# Fitting an antibody to molybdopterin synthase

The site on the alphaproteobacterial molybdopterin synthase catalytic subunit posed a mixed chemical problem: an antibody Fv had to cover tryptophans, satisfy exposed backbone groups and accommodate nearby glutamates. All structures and effects described here came from a prediction model, not from measurement, and real binding may differ.

Target: MIRVSVQPAAIDVAAEFDLHDAGGHGASASFVGRVRGEDGLTELFLEHHPAMTEAGLAALAHGASDRWKLSALTLIHRVGAMAPGETIVLVLASSPHRAEALAACEFMIDRLKTDVMLWKRETFGDGRVQWVEPREEDQRRAERWS

Starting Fv: VH: QVQLQESGPGLVKPSETLSLTCTVSGFSLSGGFYHWVRQAPGKGLEWLGVINFLGNAIYNTPFTSRLTISVDTSKNQFSLKLSSVTAADTAVYYCARSKNNALEHWGQGTLVTVSS VL: EIVLTQSPDFQSVTPKEKVTITCRASQSVYNLFHWYQQKPDQSPKLLIKHATELASGIPSRFSGSGSGTDFTLTINSLEAEDAATYYCQQRYSLKSTFGQGTKLEIK

A model of the two together, with the target as the first chain:
């Protein structure tokens, strides 16, 4: 089972775990990314190219499932406006082998920032607004998965 | 000192592809956003698109079918290709870099004329 | 698309006068708003960033004000070298836009 979603709506993490567990076998690994509440941030906004972002997430998910022979994979990513503490992204990977579930989960986290077309805008309590620039570290982490 | 320099043919025939390169010197392309802006003779500034060093690009809506912006980090360059040009694409083309949102660094501009 | 409308399109001015140029955005752009100066046959140059912050090397006679949808560029004592075309720009949207420009000429 491969489940991929790009959505403005909040991620129901408990419901996604239940759905994933019904379709998955063996060991599971998960990652939950949340909006940070530090430095006065009041909003994170994610802009996307709907067709390209969905295609990029789907390609990433199918690549990971094939590479590690996963029994189930869930990749849910939000777009639009989010407040501090809200879940941005949920990755769930299941495999008969623990090492493959963990590797697939880490691979997807590292590749999301470089392989998927998303643009982040931050709004702060003091009225500042800025578009987040990509970092070289993000590229280096993605490149280790040649 | 950041410098941007446009290069490419100054004359392009109608229906062909306009191709320009911007060479950045003084630092690497990592960090910041890289823009193409044009200005038709006697007209205002028209924003064409932006790309980051990872190759993620956003194009102005009228150009989405004809415009490609690309980046080559090994050469410290980013490029513009505009297909199916007409006389309306005659303009001075500027490359620019933004850091912290504003376009702080601009190239000298290069005139591209679309004519038989 | 966020439309920026400048006023006036053109102004003939006398040295040492105070000059104001306005720019109205069709929706809020917060502080992601900038002013540029372009002299004939030159590249645009950043004057004011984030609505109010003077760019490096710009004379203190230039100032910017406003937020949201209504922005003003002020030249407190015009000098002859300030004859140029002035553009506002928003970068709140990834698809940036410029105003149509305001040309200042010396009488």
């Amino acid at each position: 089972m491969i489940r991929v979603s790009v959505q403005p709506a909040a991620i129901d993490v408990a419901a996604e775990f239940d759905l994933h567990d019904a379709g998955g076998h063996g060991a599971s690994a998960s990652f939950v990314g949340r909006v940070r509440g530090e430095d006065g941030l009041t909003e994170l906004f994610l802009e996307h190219h709907p067709a390209m972002t969905e295609a990029g997430l789907a390609a990433l998910a199918h690549g990971a499932s094939d590479r590690w022979k996963l029994s189930a994979l869930t990749l849910i990513h939000r777009v639009g406006a989010m407040a501090p503490g809200e879940t941005i992204v949920l990755v769930l990977a299941s495999s008969p082998h623990r090492a493959e579930a963990l590797a697939a989960c880490e691979f997807m986290i590292d590749r999301l920032k470089t392989d998927v077309m998303l643009w982040k805008r931050e709004t702060f309590g003091d009225g500042r607004v800025q578009w987040v620039e990509p970092r070289e570290e993000d590229q280096r982490r993605a490149e280790r998965w040649s | 000192q950041v410098q941007l320099q446009e290069s490419g043919p100054g004359l392009v025939k109608p229906s062909e592809t306009l191709s320009l390169t911007c060479t950045v010197s003084g630092f690497s392309l990592s960090g910041g956003f890289y823009h193409w802006v044009r200005q038709a003779p006697g007209k205002g500034l028209e924003w064409l698109g932006v790309i980051n060093f990872l190759g993620n690009a956003i194009y102005n809506t009228p150009f989405t079918s004809r415009l490609t912006i690309s980046v080559d980090t090994s050469k410290n360059q980013f490029s513009l290709k505009l297909s199916s040009v007409t006389a309306a694409d005659t303009a001075v083309y500027y490359c620019a870099r933004s850091k912290n949102n504003a376009l702080e660094h601009w190239g000298q501009g290069t005139l591209v004329t679309v004519s038989s | 698309e966020i439309v920026l409308t400048q006023s006036p399109d053109f102004q003939s001015v006398t040295p040492k006068e105070k000059v104001t140029i306005t720019c109205r955005a069709s929706q809020s752009v917060y502080n992601l708003f900038h002013w540029y100066q372009q002299k004939p046959d030159q590249s645009p140059k950043l004057l004011i960033k984030h609505a109010t912050e003077l760019a490096s090397g710009i004379p203190s006679r230039f100032s910017g004000s406003g937020s949201g949808t209504d922005f003003t560029l002020t030249i407190n004592s015009l000098e002859a070298e300030d004859a140029a075309t002035y553009y506002c720009q928003q970068r709140y949207s990834l698809k940036s836009t410029f105003g149509q420009g305001t040309k200042l000429e010396i009488k």

Numbering is sequential along each chain. Binder residues are marked HC (heavy chain) or LC (light chain), and unmarked residues belong to the target.

## HC N to K at position 52

The original HC N52 rested against P134. Per the model, substituting lysine probably boosted affinity for the target, and this variant became the working design.

HC K52 lay against W119 and hydrogen-bonded to the L118 backbone. Its longer reach apparently outweighed losses nearby, including a backbone hydrogen bond from HC G32 to E133.

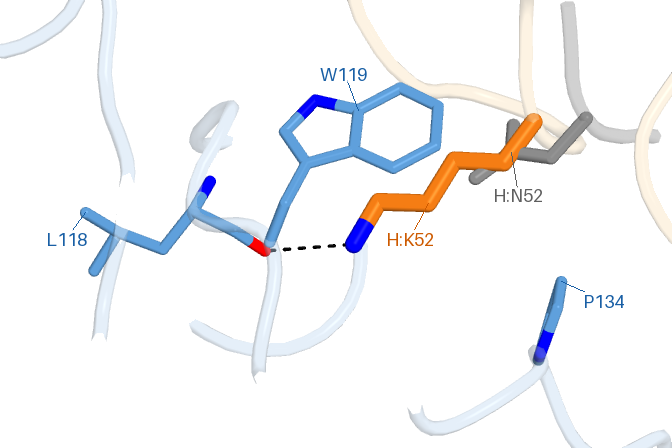
HC N (gray) to K (orange) at position 52, with target L118, W119 and P134 in blue. In every panel, a dashed line is a polar contact in that particular model; only those that persist from model to model count as bonds in the text.

## HC S to H at position 30, K to I at 52, F to T at 53; LC Y to D at 92

HC S30 had hydrogen-bonded to E136, HC K52 met L118 and W119, HC F53 touched Q139, and LC Y92 engaged R121, V129 and W131. The predicted consequence of replacing all four was greatly weakened binding.

No reliable pose emerged, so contacts could not explain the loss. The variant was dropped.

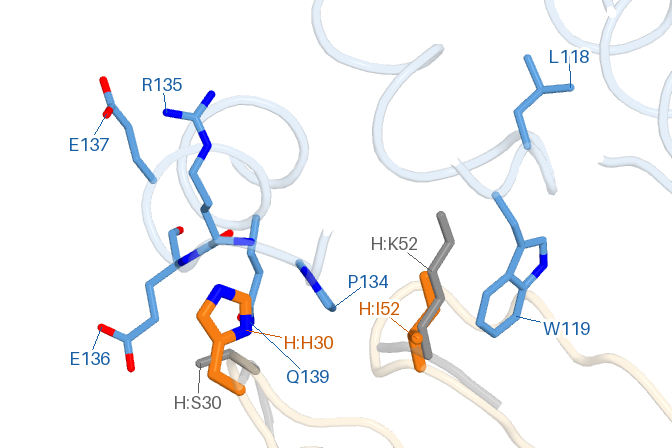
HC H30 and HC I52 overlaid on the earlier pose, near L118, W119 and E136.

## HC S to H at position 30, G to L at 55, N to Y at 100; LC Y to D at 92

HC S30 and LC Y92 held the contacts just described, HC G55 had no stable partner, and the HC N100 backbone bonded to E133. Due to these substitutions, the modelled interaction was severely undermined, and the working design stood.

Again the binder could not be placed confidently. Both failures shared HC H30 and LC D92, casting suspicion on them without isolating either.

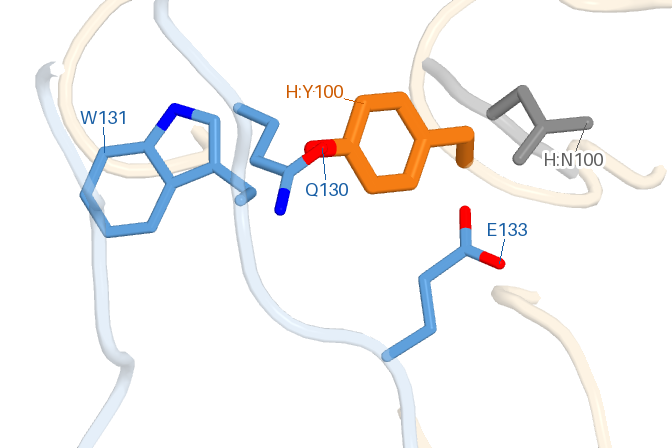
HC N to Y at position 100, overlaid on the earlier pose near Q130, W131 and E133.

## HC S to R at position 30, I to K at 58; LC F to L at 33

HC S30 had bonded to E136 and HC I58 leaned on W119, while LC F33 made no lasting contact. When these substitutions entered the working design, predicted binding was weakened, so they were set aside.

HC R30 formed a salt bridge with E143, as did HC K58 with E47. Lost packing against W119, or an indirect effect of LC L33, may have outweighed both.

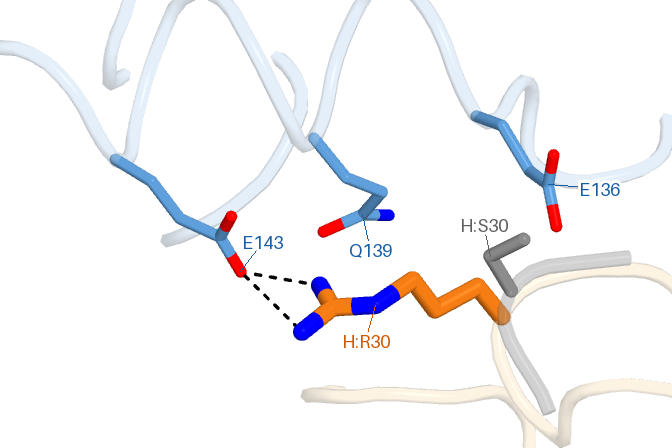
HC S to R at position 30, with E136, Q139 and E143.

## HC S to R at position 30, N to S at 56; LC R to S at 91

Besides the HC S30 bond to E136, HC N56 had touched M52 and M117, and the LC R91 backbone bonded to W131. With these substitutions, the binder was predicted to bind more avidly, and all three were carried forward.

HC R30 paired with E143, HC S56 retained only M52, and LC S91 kept the backbone bond. HC N101 gained contacts with Q130 and W131, perhaps because the smaller LC side chain let it settle closer. No single substitution could be credited.

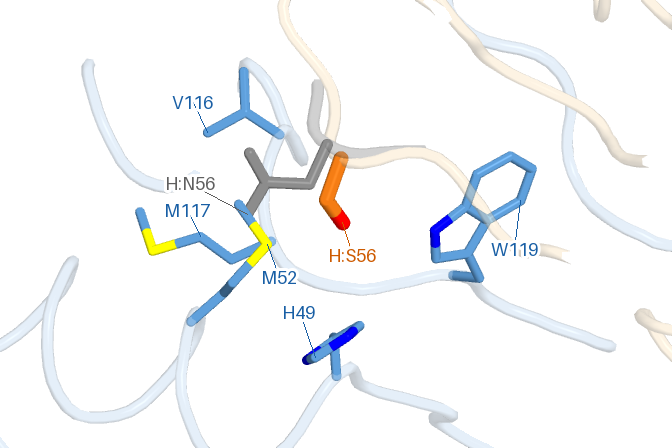
HC N to S at position 56, with M52, M117 and W119.

## HC R to T at position 30, S to N at 56; LC S to I at 91

The outgoing residues had contacted E143, M52 and W131, respectively. Per the model, replacing them probably did not alter affinity, and the working design stayed.

The salt bridge disappeared, but HC N56 met M117 and HC L54 reached T114, possibly compensating. LC I91 preserved the W131 bond, which used the binder's backbone.

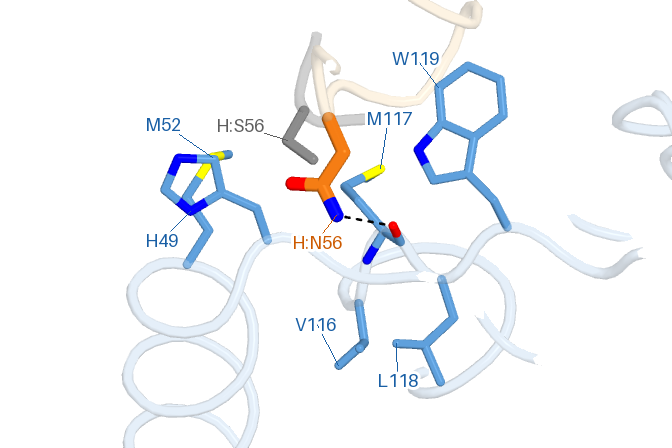
HC S to N at position 56, with M52, V116 and M117.

## HC F to S at position 33, I to R at 58; LC L to I at 32

HC F33 had nestled among W119, W131, E133 and P134, HC I58 touched W119, and LC L32 covered V129 and Q130. The computed consequence was much weaker binding, and the variant was discarded.

HC S33 only grazed the target, whereas HC R58 paired with E47 while retaining W119, and LC I32 kept both contacts. Removing the central aromatic ring seemed the likeliest cause, though it was not tested alone.

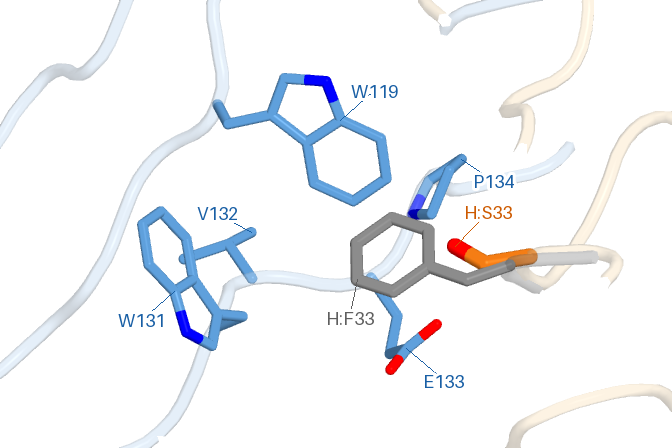
HC F to S at position 33, with W119, W131, E133 and P134.

## HC F to G at position 53, L to Y at 54, S to N at 56, I to K at 58

HC F53 had rested on Q139, which HC L54 merely brushed. HC S56 touched M52, and HC I58 touched W119. Due to the four substitutions, the predicted interaction was reinforced, giving a new working design.

HC G53 had no stable contact, but HC Y54 spread across T114, P134 and Q139. HC N56 bonded to the V116 backbone and met M117 and W119, while HC K58 both paired with E47 and lay against W119. Together they plausibly improved coverage of the site while adding polar anchors.

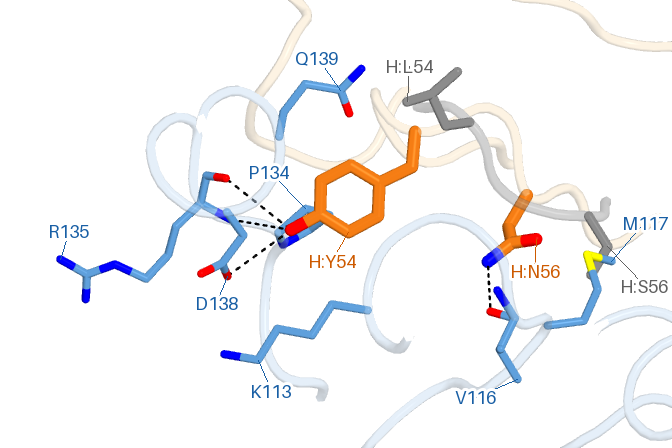
HC L to Y at position 54 and S to N at 56, with V116, M117, P134 and Q139.

## HC G to Y at position 32, Y to R at 54; LC N to Y at 31

HC G32 had shared a backbone hydrogen bond with P134, and HC Y54 covered T114, P134 and Q139. LC N31 touched R128 and bonded to the V129 backbone. When the substitutions were introduced, modelled binding was sharply weakened, and none was kept.

HC Y32 only skimmed P134, LC Y31 lost steady contact, and HC K58 left W119. A salt bridge from HC R54 to D115 apparently could not offset the lost packing and hydrogen bonds.

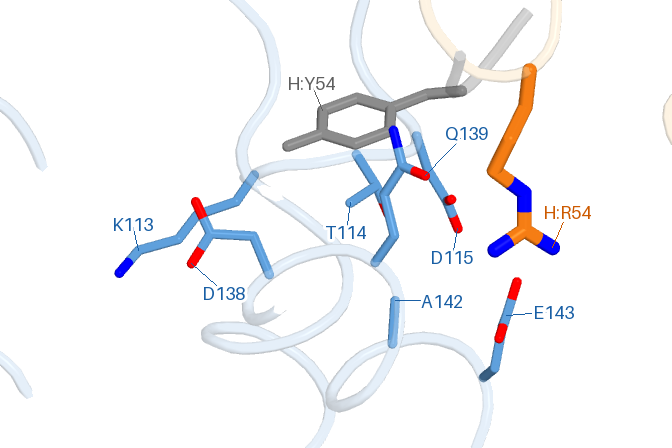
HC Y to R at position 54, with T114, D115 and Q139.

## HC G to Y at position 53, Y to F at 54, N to S at 100

HC G53 had lacked a partner, HC Y54 spanned T114, P134 and Q139, and HC N100 bonded to E133. With these substitutions, the binder was expected to bind much as before, so they were not adopted.

HC Y53 hydrogen-bonded to E143, HC F54 exchanged P134 for A142 and E143, and HC S100 kept the backbone bond. Gains and losses may have balanced.

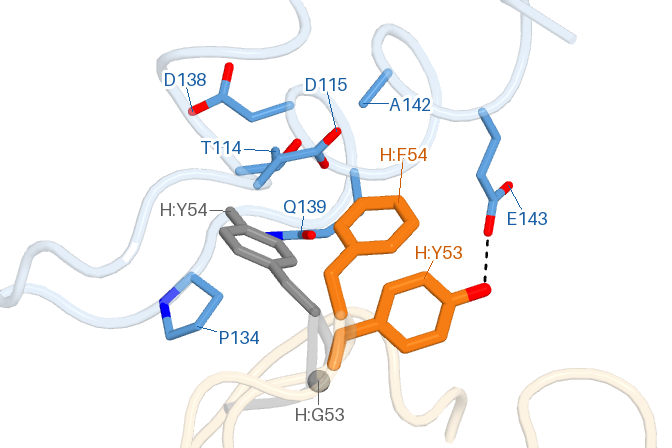
HC G to Y at position 53 and Y to F at 54, with T114, Q139 and E143.

## HC F to Y at position 33, Y to W at 34, N to F at 56, L to F at 103

HC F33 had covered W119 and W131 through P134, and HC N56 engaged V116, M117 and W119. The other two lacked stable contacts. Per the model, the substitutions probably left affinity unchanged, and the working design remained.

HC Y33 lost W131 but bonded to the V132 backbone, while HC F56 traded a hydrogen bond for packing along T114 through M117. These looked like roughly even exchanges.

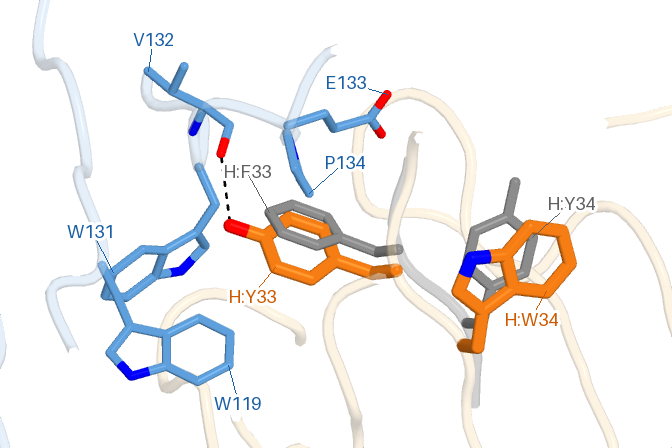
HC F to Y at position 33 and Y to W at 34, with W119, W131 and V132.

## HC Y to L at position 54, N to D at 56; LC N to D at 31

HC Y54 had covered T114, P134 and Q139, while HC N56 and LC N31 bonded to the V116 and V129 backbones. The predicted consequence was weakened binding, and the variant was rejected.

HC L54 touched V116 and Q139, and HC D56 bonded to W119, but both backbone bonds vanished. Aspartate lacks asparagine's side-chain hydrogen-bond donor, which may explain their loss.

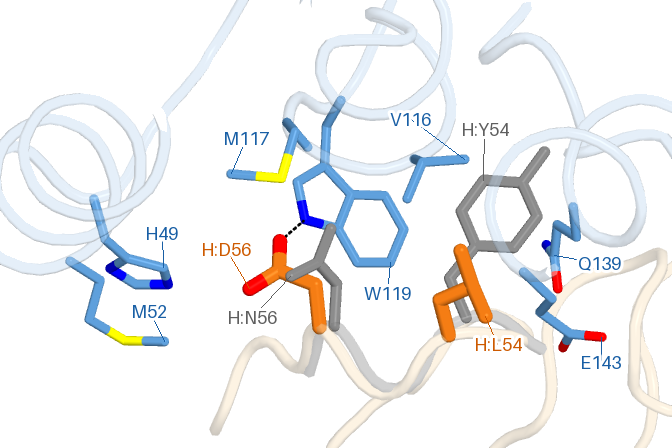
HC Y to L at position 54 and N to D at 56, with V116, W119 and Q139.

## HC N to K at position 100

HC N100 had bonded to E133 through its own backbone. The modelled interaction was undisturbed by lysine, which was not retained.

The bond persisted, although contacts shifted around HC Y54 and HC N56. No salt bridge formed, suggesting that this position mainly contributed its backbone.

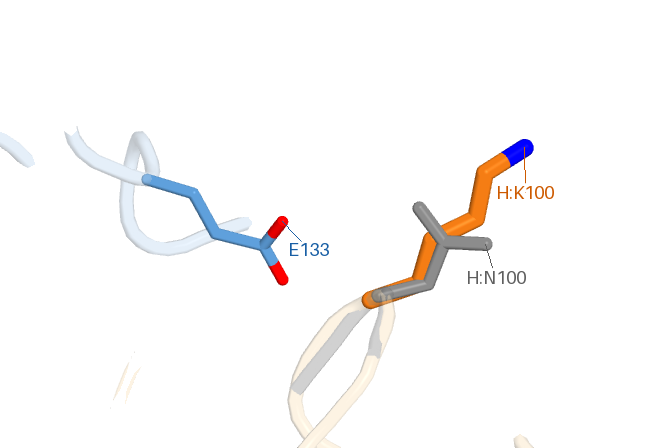
HC N to K at position 100, with E133.

## HC K to E at position 99; LC Y to A at 30, L to P at 94

HC K99 had only brushed E133, LC Y30 touched V129, and LC L94 met W119 and W131. When these substitutions entered the working design, predicted binding was essentially unchanged, and they were not kept.

HC E99 remained marginal and LC A30 still reached V129. LC P94 lost W119, LC Y92 lost R121, and HC S28 gained packing against E136. The contacts did not clearly explain this tolerance.

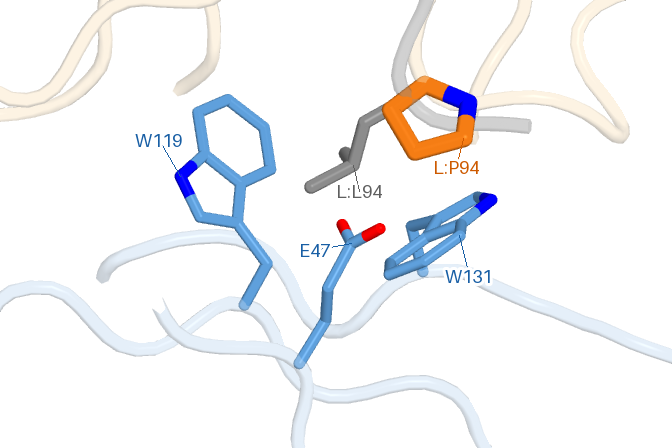
LC L to P at position 94, with E47, W119 and W131.

## The resulting design

The best design carried HC R30, K52, G53, Y54 and K58, with LC S91. It was predicted to bind far better than the starting Fv, with moderate confidence in its interface.

Final Fv: VH: QVQLQESGPGLVKPSETLSLTCTVSGFSLRGGFYHWVRQAPGKGLEWLGVIKGYGNAKYNTPFTSRLTISVDTSKNQFSLKLSSVTAADTAVYYCARSKNNALEHWGQGTLVTVSS VL: EIVLTQSPDFQSVTPKEKVTITCRASQSVYNLFHWYQQKPDQSPKLLIKHATELASGIPSRFSGSGSGTDFTLTINSLEAEDAATYYCQQSYSLKSTFGQGTKLEIK

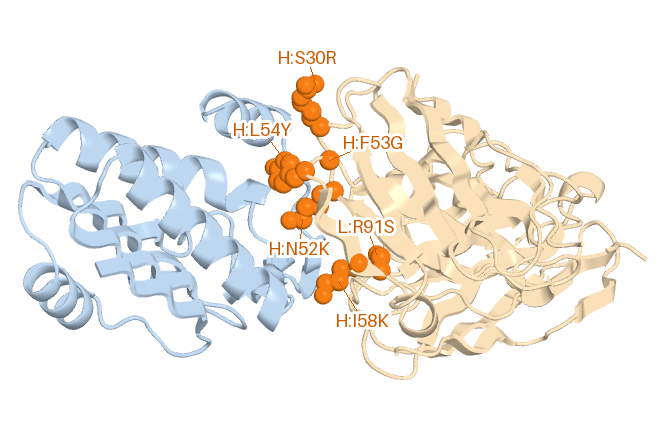
The final complex, with the target pale blue, the binder pale orange and substituted side chains as orange spheres.

The predictions favored an aromatic ring at HC 33 against W119 and P134, and lysine at HC 52 reaching the L118 backbone, the only gain isolated by a single substitution. Grouped substitutions supported an aromatic at HC 54, asparagine or phenylalanine at HC 56, and lysine at HC 58 when it also covered W119. They also favored keeping HC G32, LC N31 and LC Y92, which hydrogen-bonded to the target. HC 100 and LC 91 bonded through their backbones and accepted several side chains.

The predictions argued against shrinking HC F33, putting bulky rings at HC 32 or LC 31, and replacing backbone-binding asparagines with aspartate. New salt bridges accompanied both gains and losses, and appeared to be no dependable substitute for close packing.